# Mutating a helical minibinder against ABC-three component system middle component 6

A tryptophan on a short strand marks one edge of the binding site on ABC-three component system middle component 6, a protein from Actinomycetes. Beside it lie a helical surface and a loop near the amino terminus.

Target sequence, possibly a single domain: MRLMLLPTEEIDADQALLSVGATLISLLEAPATVSDLWERFRQHTRRTGCHARVTFDWFALALSMLFTLQVVRWNDDQELERCHAPA

Starting minibinder, 93 residues: MEEFKRRARKALEYLDDYVYEALKAQVRVGEEFMGEEFERMSDEEAERELEELFDEIDRVIEEAEERGLDKSLVKAKVAYLLGRVIVILRRLQ

In silico complex, binder last:
Amino acid sequence: MRLMLLPTEEIDADQALLSVGATLISLLEAPATVSDLWERFRQHTRRTGCHARVTFDWFALALSMLFTLQVVRWNDDQELERCHAPA
Amino acid sequence: MEEFKRRARKALEYLDDYVYEALKAQVRVGEEFMGEEFERMSDEEAERELEELFDEIDRVIEEAEERGLDKSLVKAKVAYLLGRVIVILRRLQ
Repeated sequence: MRLMLLPTEEIDADQALLSVGATLISLLEAPATVSDLWERFRQHTRRTGCHARVTFDWFALALSMLFTLQVVRWNDDQELERCHAPA
Repeated sequence: MEEFKRRARKALEYLDDYVYEALKAQVRVGEEFMGEEFERMSDEEAERELEELFDEIDRVIEEAEERGLDKSLVKAKVAYLLGRVIVILRRLQ
């Protein structure tokens, strides 16, 4: 069934979420669909060992966070890309 | 259905342009990666899930107002939860 409504319950979990988000930004040197980014993230965790136990729910929540932090946007081709806006 | 619509409107007051983009991403995530799980839900399970999701949205907003939490994180959590609400509501139609 579902693991939980939100994957985070504590402040330590919020810091882990920020760390996952930072990793996702590093993986967006080139634009990506959601599926592409998820696959890049999985390959990253296999290669490095970092975030090895992050579930898909963590990935989805971190993605929402990137939009609300204004560091990611949708481009004209419906891909995720980094924001370079000055603010 | 009207009760859920009213609760969704309350949650939507938390949205801005960036939260709306996050919400679109979460709906896509739900449709692409969770479609089988949502299709297997009975109507009773779906209604129970909706009630739990809205209760959690209310809890997140109340905690943020009481503690002065980072608004971007609160908005991210609301978009994540509301995306699941939308996907389930589309299934129930």

All structures and outcomes here were computed with a structural model, and however plausible, they remain untested predictions.

The starting binder met the target through its second, third and fourth helices. Each variant was compared with its parent, the best design up to that point. Mutated positions always belong to the binder.

## Lys24Arg

Lys24Arg was predicted to be tolerated, with no clear gain, and was not kept. In helix 2, lysine had only grazed the target's Trp74, whereas arginine lay against it. Small gains and losses elsewhere, including a lost hydrogen bond from binder Gln26 to target Ser64, may have left the balance unchanged.

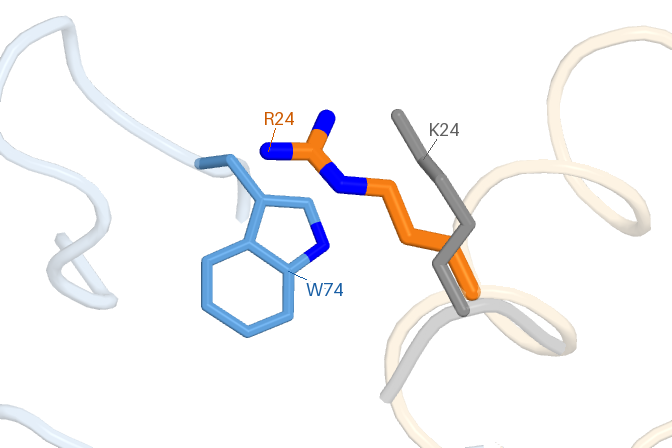
Lys24Arg beside target Trp74, with the old side chain gray, the new one orange and target residues blue. These views use one predicted model apiece and draw its polar contacts as dashes; the discussion ignores those that don't recur across predictions.

## Glu21Met + Ala25Ile + Phe33Thr

Glu21Met + Ala25Ile + Phe33Thr was predicted to bind worse. Along helix 2, Glu21 and Ala25 had rested on the target's Phe67 and Trp74, and Phe33 had covered its Ser35, Trp38 and Phe56. The variant could not be placed reliably. Isoleucine may have crowded the first patch, or threonine underfilled the second, but the effects were inseparable.

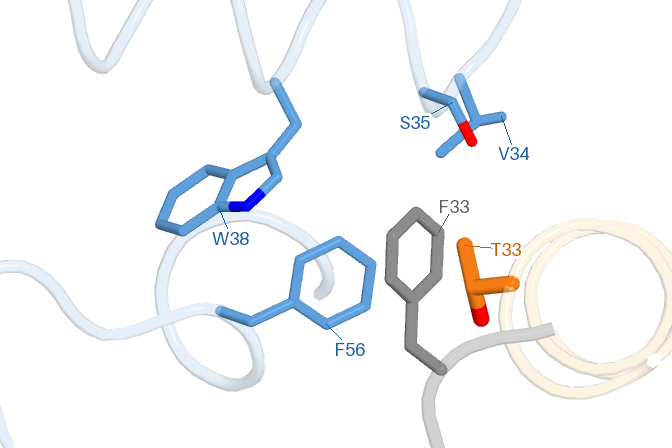
Phe33Thr with target Val34, Ser35, Trp38 and Phe56.

## Tyr80Phe

Tyr80Phe was predicted to be damaging. From helix 4, the tyrosine had contacted the target's Leu6, Pro7, Ala60 and Leu61. Removing only its hydroxyl left the binding arrangement uncertain. The parent showed no hydrogen bond here, so its contacts did not explain the loss.

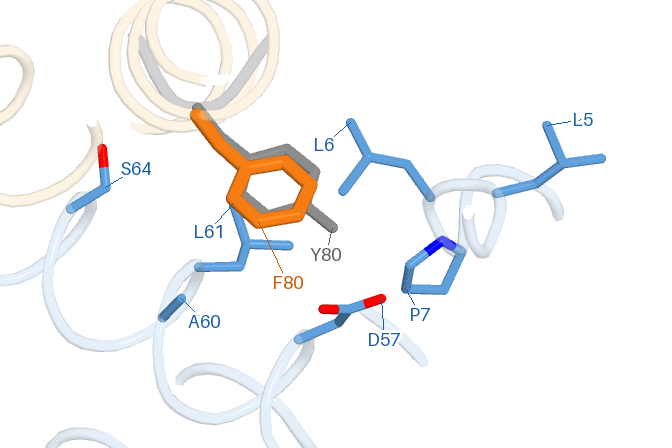
Tyr80Phe among target Leu6, Pro7, Ala60 and Leu61.

## Leu53Gln

By the score, Leu53Gln was inferior. The leucine, in helix 3, had leaned on the target's Leu5, and no dependable complex emerged without it. Polar glutamine was probably a poorer partner for that hydrocarbon side chain.

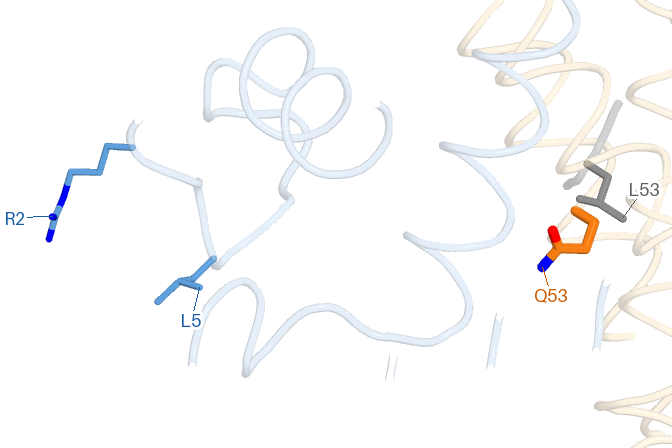
Leu53Gln near target Arg2 and Leu5.

## Glu21Val + Ala22Trp + Arg84Tyr

Glu21Val + Ala22Trp + Arg84Tyr was predicted to bind worse, and its position on the target was unresolved. Glu21 had hydrogen-bonded to target Trp74, Ala22 had fitted against target Ser64 and Phe67, and Arg84 in helix 4 had formed a salt bridge with target Asp57. Either the bulk of the new tryptophan or the loss of polar partners could have been responsible.

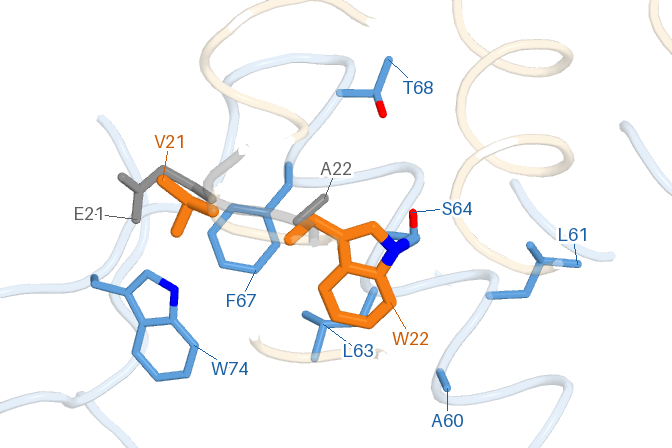
Ala22Trp and Glu21Val near target Ser64, Phe67 and Trp74.

## Arg84Phe

Arg84Phe alone was predicted to be damaging, and gave no trustworthy placement. Like tyrosine, phenylalanine cannot pair its side chain with the charge of target Asp57, suggesting that the salt bridge mattered.

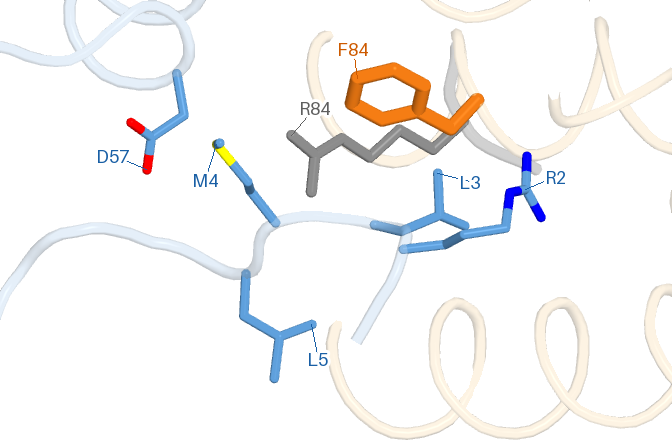
Arg84Phe near target Met4, Leu5 and Asp57.

## Glu49Lys + Lys75Tyr + Ala76Glu

Glu49Lys + Lys75Tyr + Ala76Glu proved inferior by the score, with an uncertain docking. Glu49 in helix 3 had touched target Arg2. In helix 4, Lys75 had met target Thr68, and Ala76 had nestled against target Ser64 and Met65. Charge repulsion at 49 and a cramped carboxylate at 76 were both plausible causes, though neither was isolated.

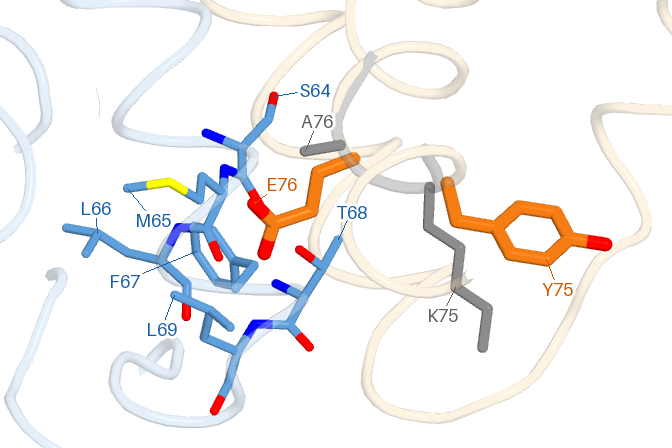
Ala76Glu and Lys75Tyr near target Ser64, Met65 and Thr68, with the variant laid onto the parent's pose.

## Glu21Gln

Glu21Gln was predicted to bind far better and became the parent. Glutamine retained the contacts with target Phe67 and Trp74 and the backbone hydrogen bond to Trp74, while glutamate's other hydrogen bond to that residue disappeared. New contacts at this position therefore could not account for the gain. A neutral amide of nearly the same shape probably cost less to shield from water against two aromatic rings.

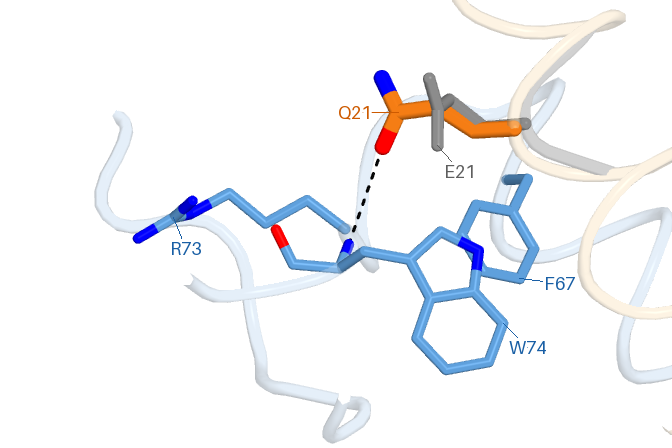
Glu21Gln with target Phe67, Arg73 and Trp74.

## Lys24Arg + Leu53Tyr + Lys77Tyr

Lys24Arg + Leu53Tyr + Lys77Tyr was predicted to be severely damaging. In the new parent, Lys24 lay on target Trp74 and hydrogen-bonded to target Gln78. Leu53 only brushed target Leu5, and Lys77 in helix 4 rested on target Leu6. No clear binding mode survived. Since Lys24Arg had been tolerated earlier, suspicion fell on the two rings introduced beside the target's amino-terminal loop.

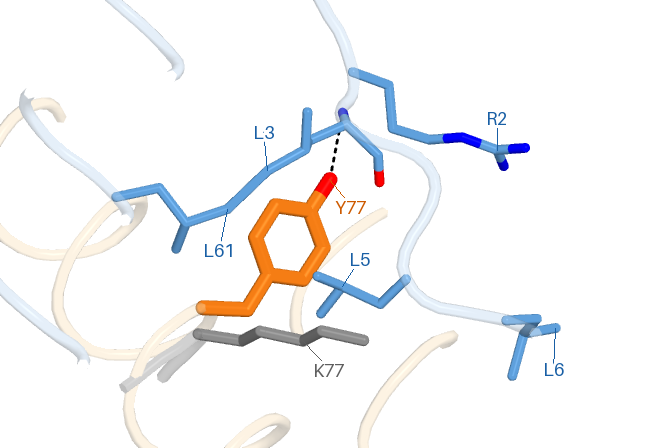
Lys77Tyr near target Leu5, Leu6 and Leu61.

## Gln26Tyr + Phe33Gln + Tyr80Met

Gln26Tyr + Phe33Gln + Tyr80Met was far inferior by the score and could not be positioned with any certainty. It removed the helix 2 glutamine that hydrogen-bonded to the backbone of target Ala60, together with the rings covering target Trp38 and Phe56 (Phe33) and target Leu6 and Leu61 (Tyr80). Any of these losses might have contributed.

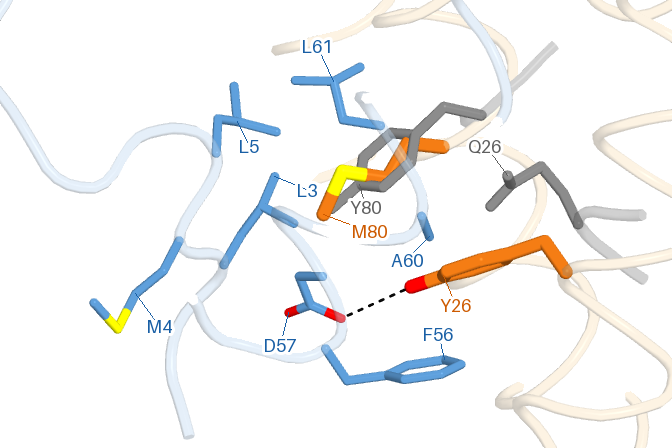
Tyr80Met and Gln26Tyr near target Phe56, Asp57, Ala60 and Leu61.

## Arg28Glu

Arg28Glu was predicted to bind much worse, leaving the complex ill-defined. This helix 2 arginine had made only glancing contact with target Trp74 and Gln78, too little to explain the drop. Reversing its charge may have upset longer-range electrostatics or the binder's own helix.

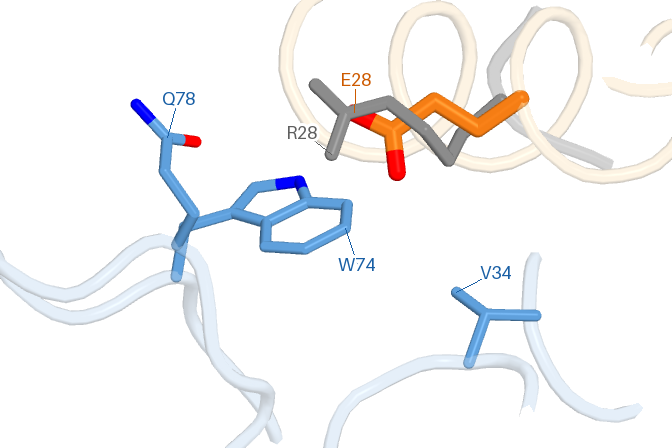
Arg28Glu near target Val34, Trp74 and Gln78.

## Lys24Phe + Glu52Asp + Arg84Ile

For Lys24Phe + Glu52Asp + Arg84Ile, the prediction was heavy damage and an unsettled placement. Glu52 in helix 3 had scarcely reached target Leu5, but the other mutations removed side chains that paired with target Gln78 and Asp57. The result agreed with the earlier replacements of Arg84, without singling out that position.

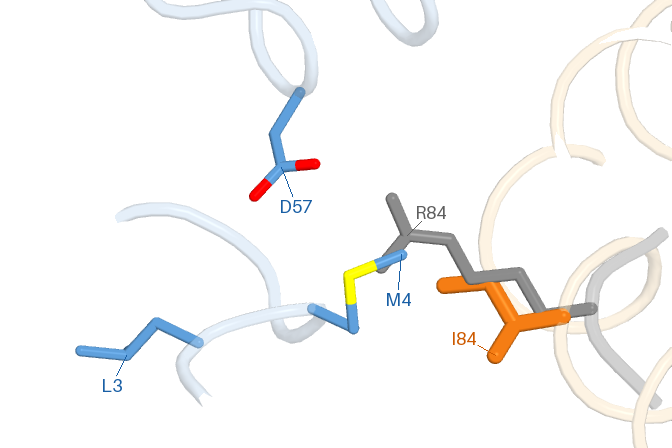
Arg84Ile near target Leu3, Met4 and Asp57.

## Phe33Tyr

Phe33Tyr was predicted to bind far worse. Phenylalanine had sat among the target's Val34, Ser35, Trp38 and Phe56, and one added hydroxyl left no convincing fit. This largely nonpolar patch may have offered that group neither room nor a suitable partner.

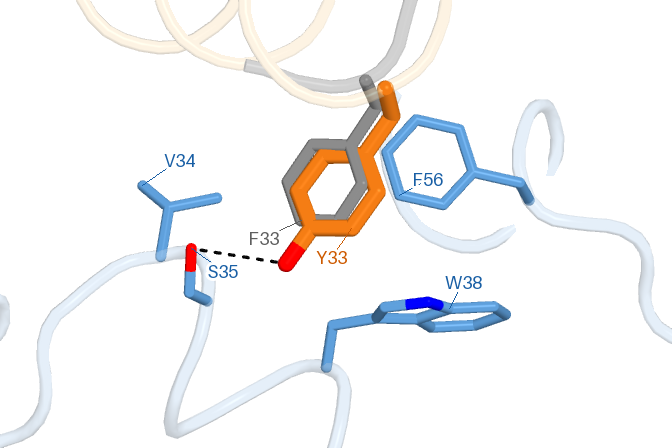
Phe33Tyr among target Val34, Ser35, Trp38 and Phe56.

## Lys77Tyr

On its own, Lys77Tyr was markedly inferior by the score, and its docking was unreliable. It could thus have sufficed to spoil the earlier combination containing it. A rigid ring perhaps fitted poorly where the flexible lysine had lain along target Leu6.

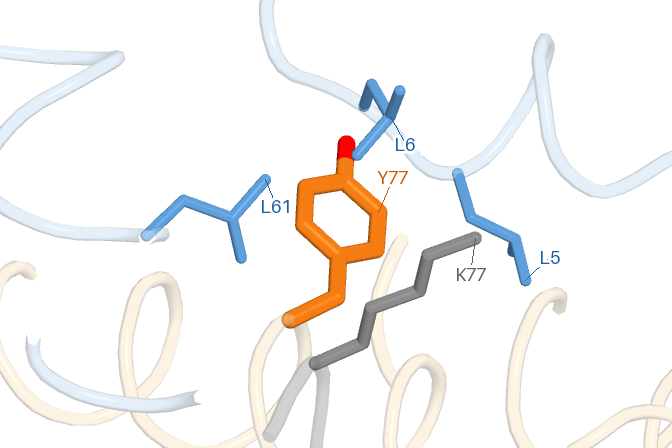
Lys77Tyr beside target Leu5, Leu6 and Leu61.

## Gln21Phe

Gln21Phe was predicted to be highly damaging. Glutamine had fitted against target Phe67 and Trp74, whereas the phenylalanine variant found no well-defined position. Aromatic neighbors did not guarantee a place for another ring. Together with the methionine and valine variants, this suggested a preference for a slim side chain with a polar tip.

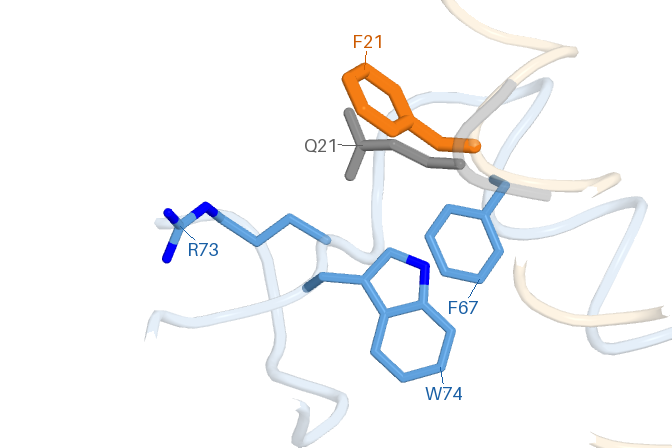
Gln21Phe with target Phe67, Arg73 and Trp74.

## Val19Gly + Lys24Arg + Val29Leu

Val19Gly + Lys24Arg + Val29Leu, all in helix 2, was predicted to be strongly advantageous and was kept. Position 19 remained at the fringe of target Thr68, and arginine preserved lysine's contacts with target Trp74 and Gln78. Where Val29 had met only target Phe56, leucine also reached target Val34, Phe59 and Ala60. Elsewhere, binder Met34 gained contact with target Phe56, and binder Ala76 with target Thr68. Better filling of the hydrophobic patch by leucine was the likeliest explanation, although that mutation was never tested alone.

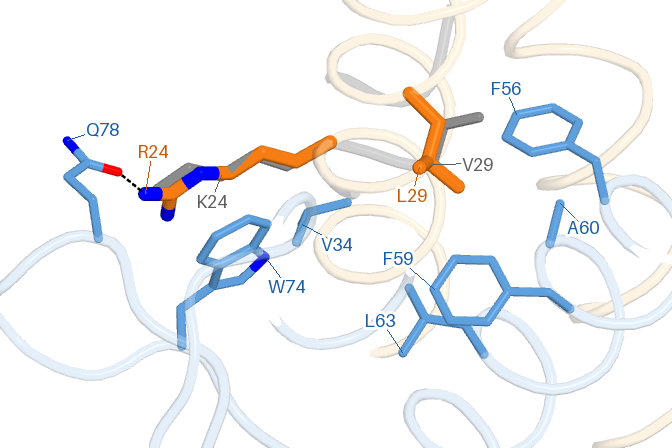
Val29Leu and Lys24Arg with target Val34, Phe56, Phe59, Ala60, Trp74 and Gln78.

## The resulting design

The best design carried Val19Gly + Glu21Gln + Lys24Arg + Val29Leu. Its interface was modelled with confidence, and it was predicted to bind far better than the starting minibinder.

Final sequence: MEEFKRRARKALEYLDDYGYQALRAQVRLGEEFMGEEFERMSDEEAERELEELFDEIDRVIEEAEERGLDKSLVKAKVAYLLGRVIVILRRLQ

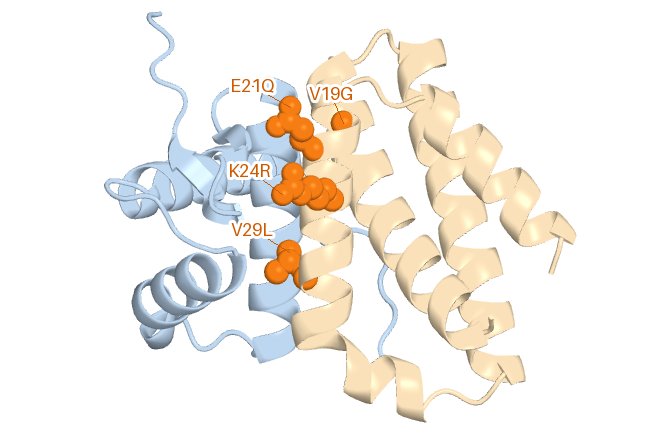
The whole final complex, with the target pale blue, the binder pale orange and the side chains that differ from the start as orange spheres.

## What the target wants from a binder

At the target's Phe67 and Trp74, the predictions favored neutral glutamine at binder position 21, with lysine or arginine at 24 and arginine retained at 28. Around target Phe56, they favored nonpolar side chains: phenylalanine at 33 and probably leucine at 29. Binder Gln26 supplied a hydrogen bond to the backbone of target Ala60.

Toward the target's amino-terminal loop, the preferred binder residues were Leu53, Lys77 and Tyr80, whose hydrogen bond to the backbone of target Leu5 in the final model hinted at a role for its hydroxyl. Arginine at 84 was favored opposite target Asp57. The alanines at 22, 25 and 76 seemed best left small, though they were changed only in combinations.

The predictions argued against a charged or aromatic side chain at 21, an acid at 28, a hydroxyl on the ring at 33, a polar residue at 53, tyrosine at 77, and removal of either the hydroxyl at 80 or the positive charge at 84.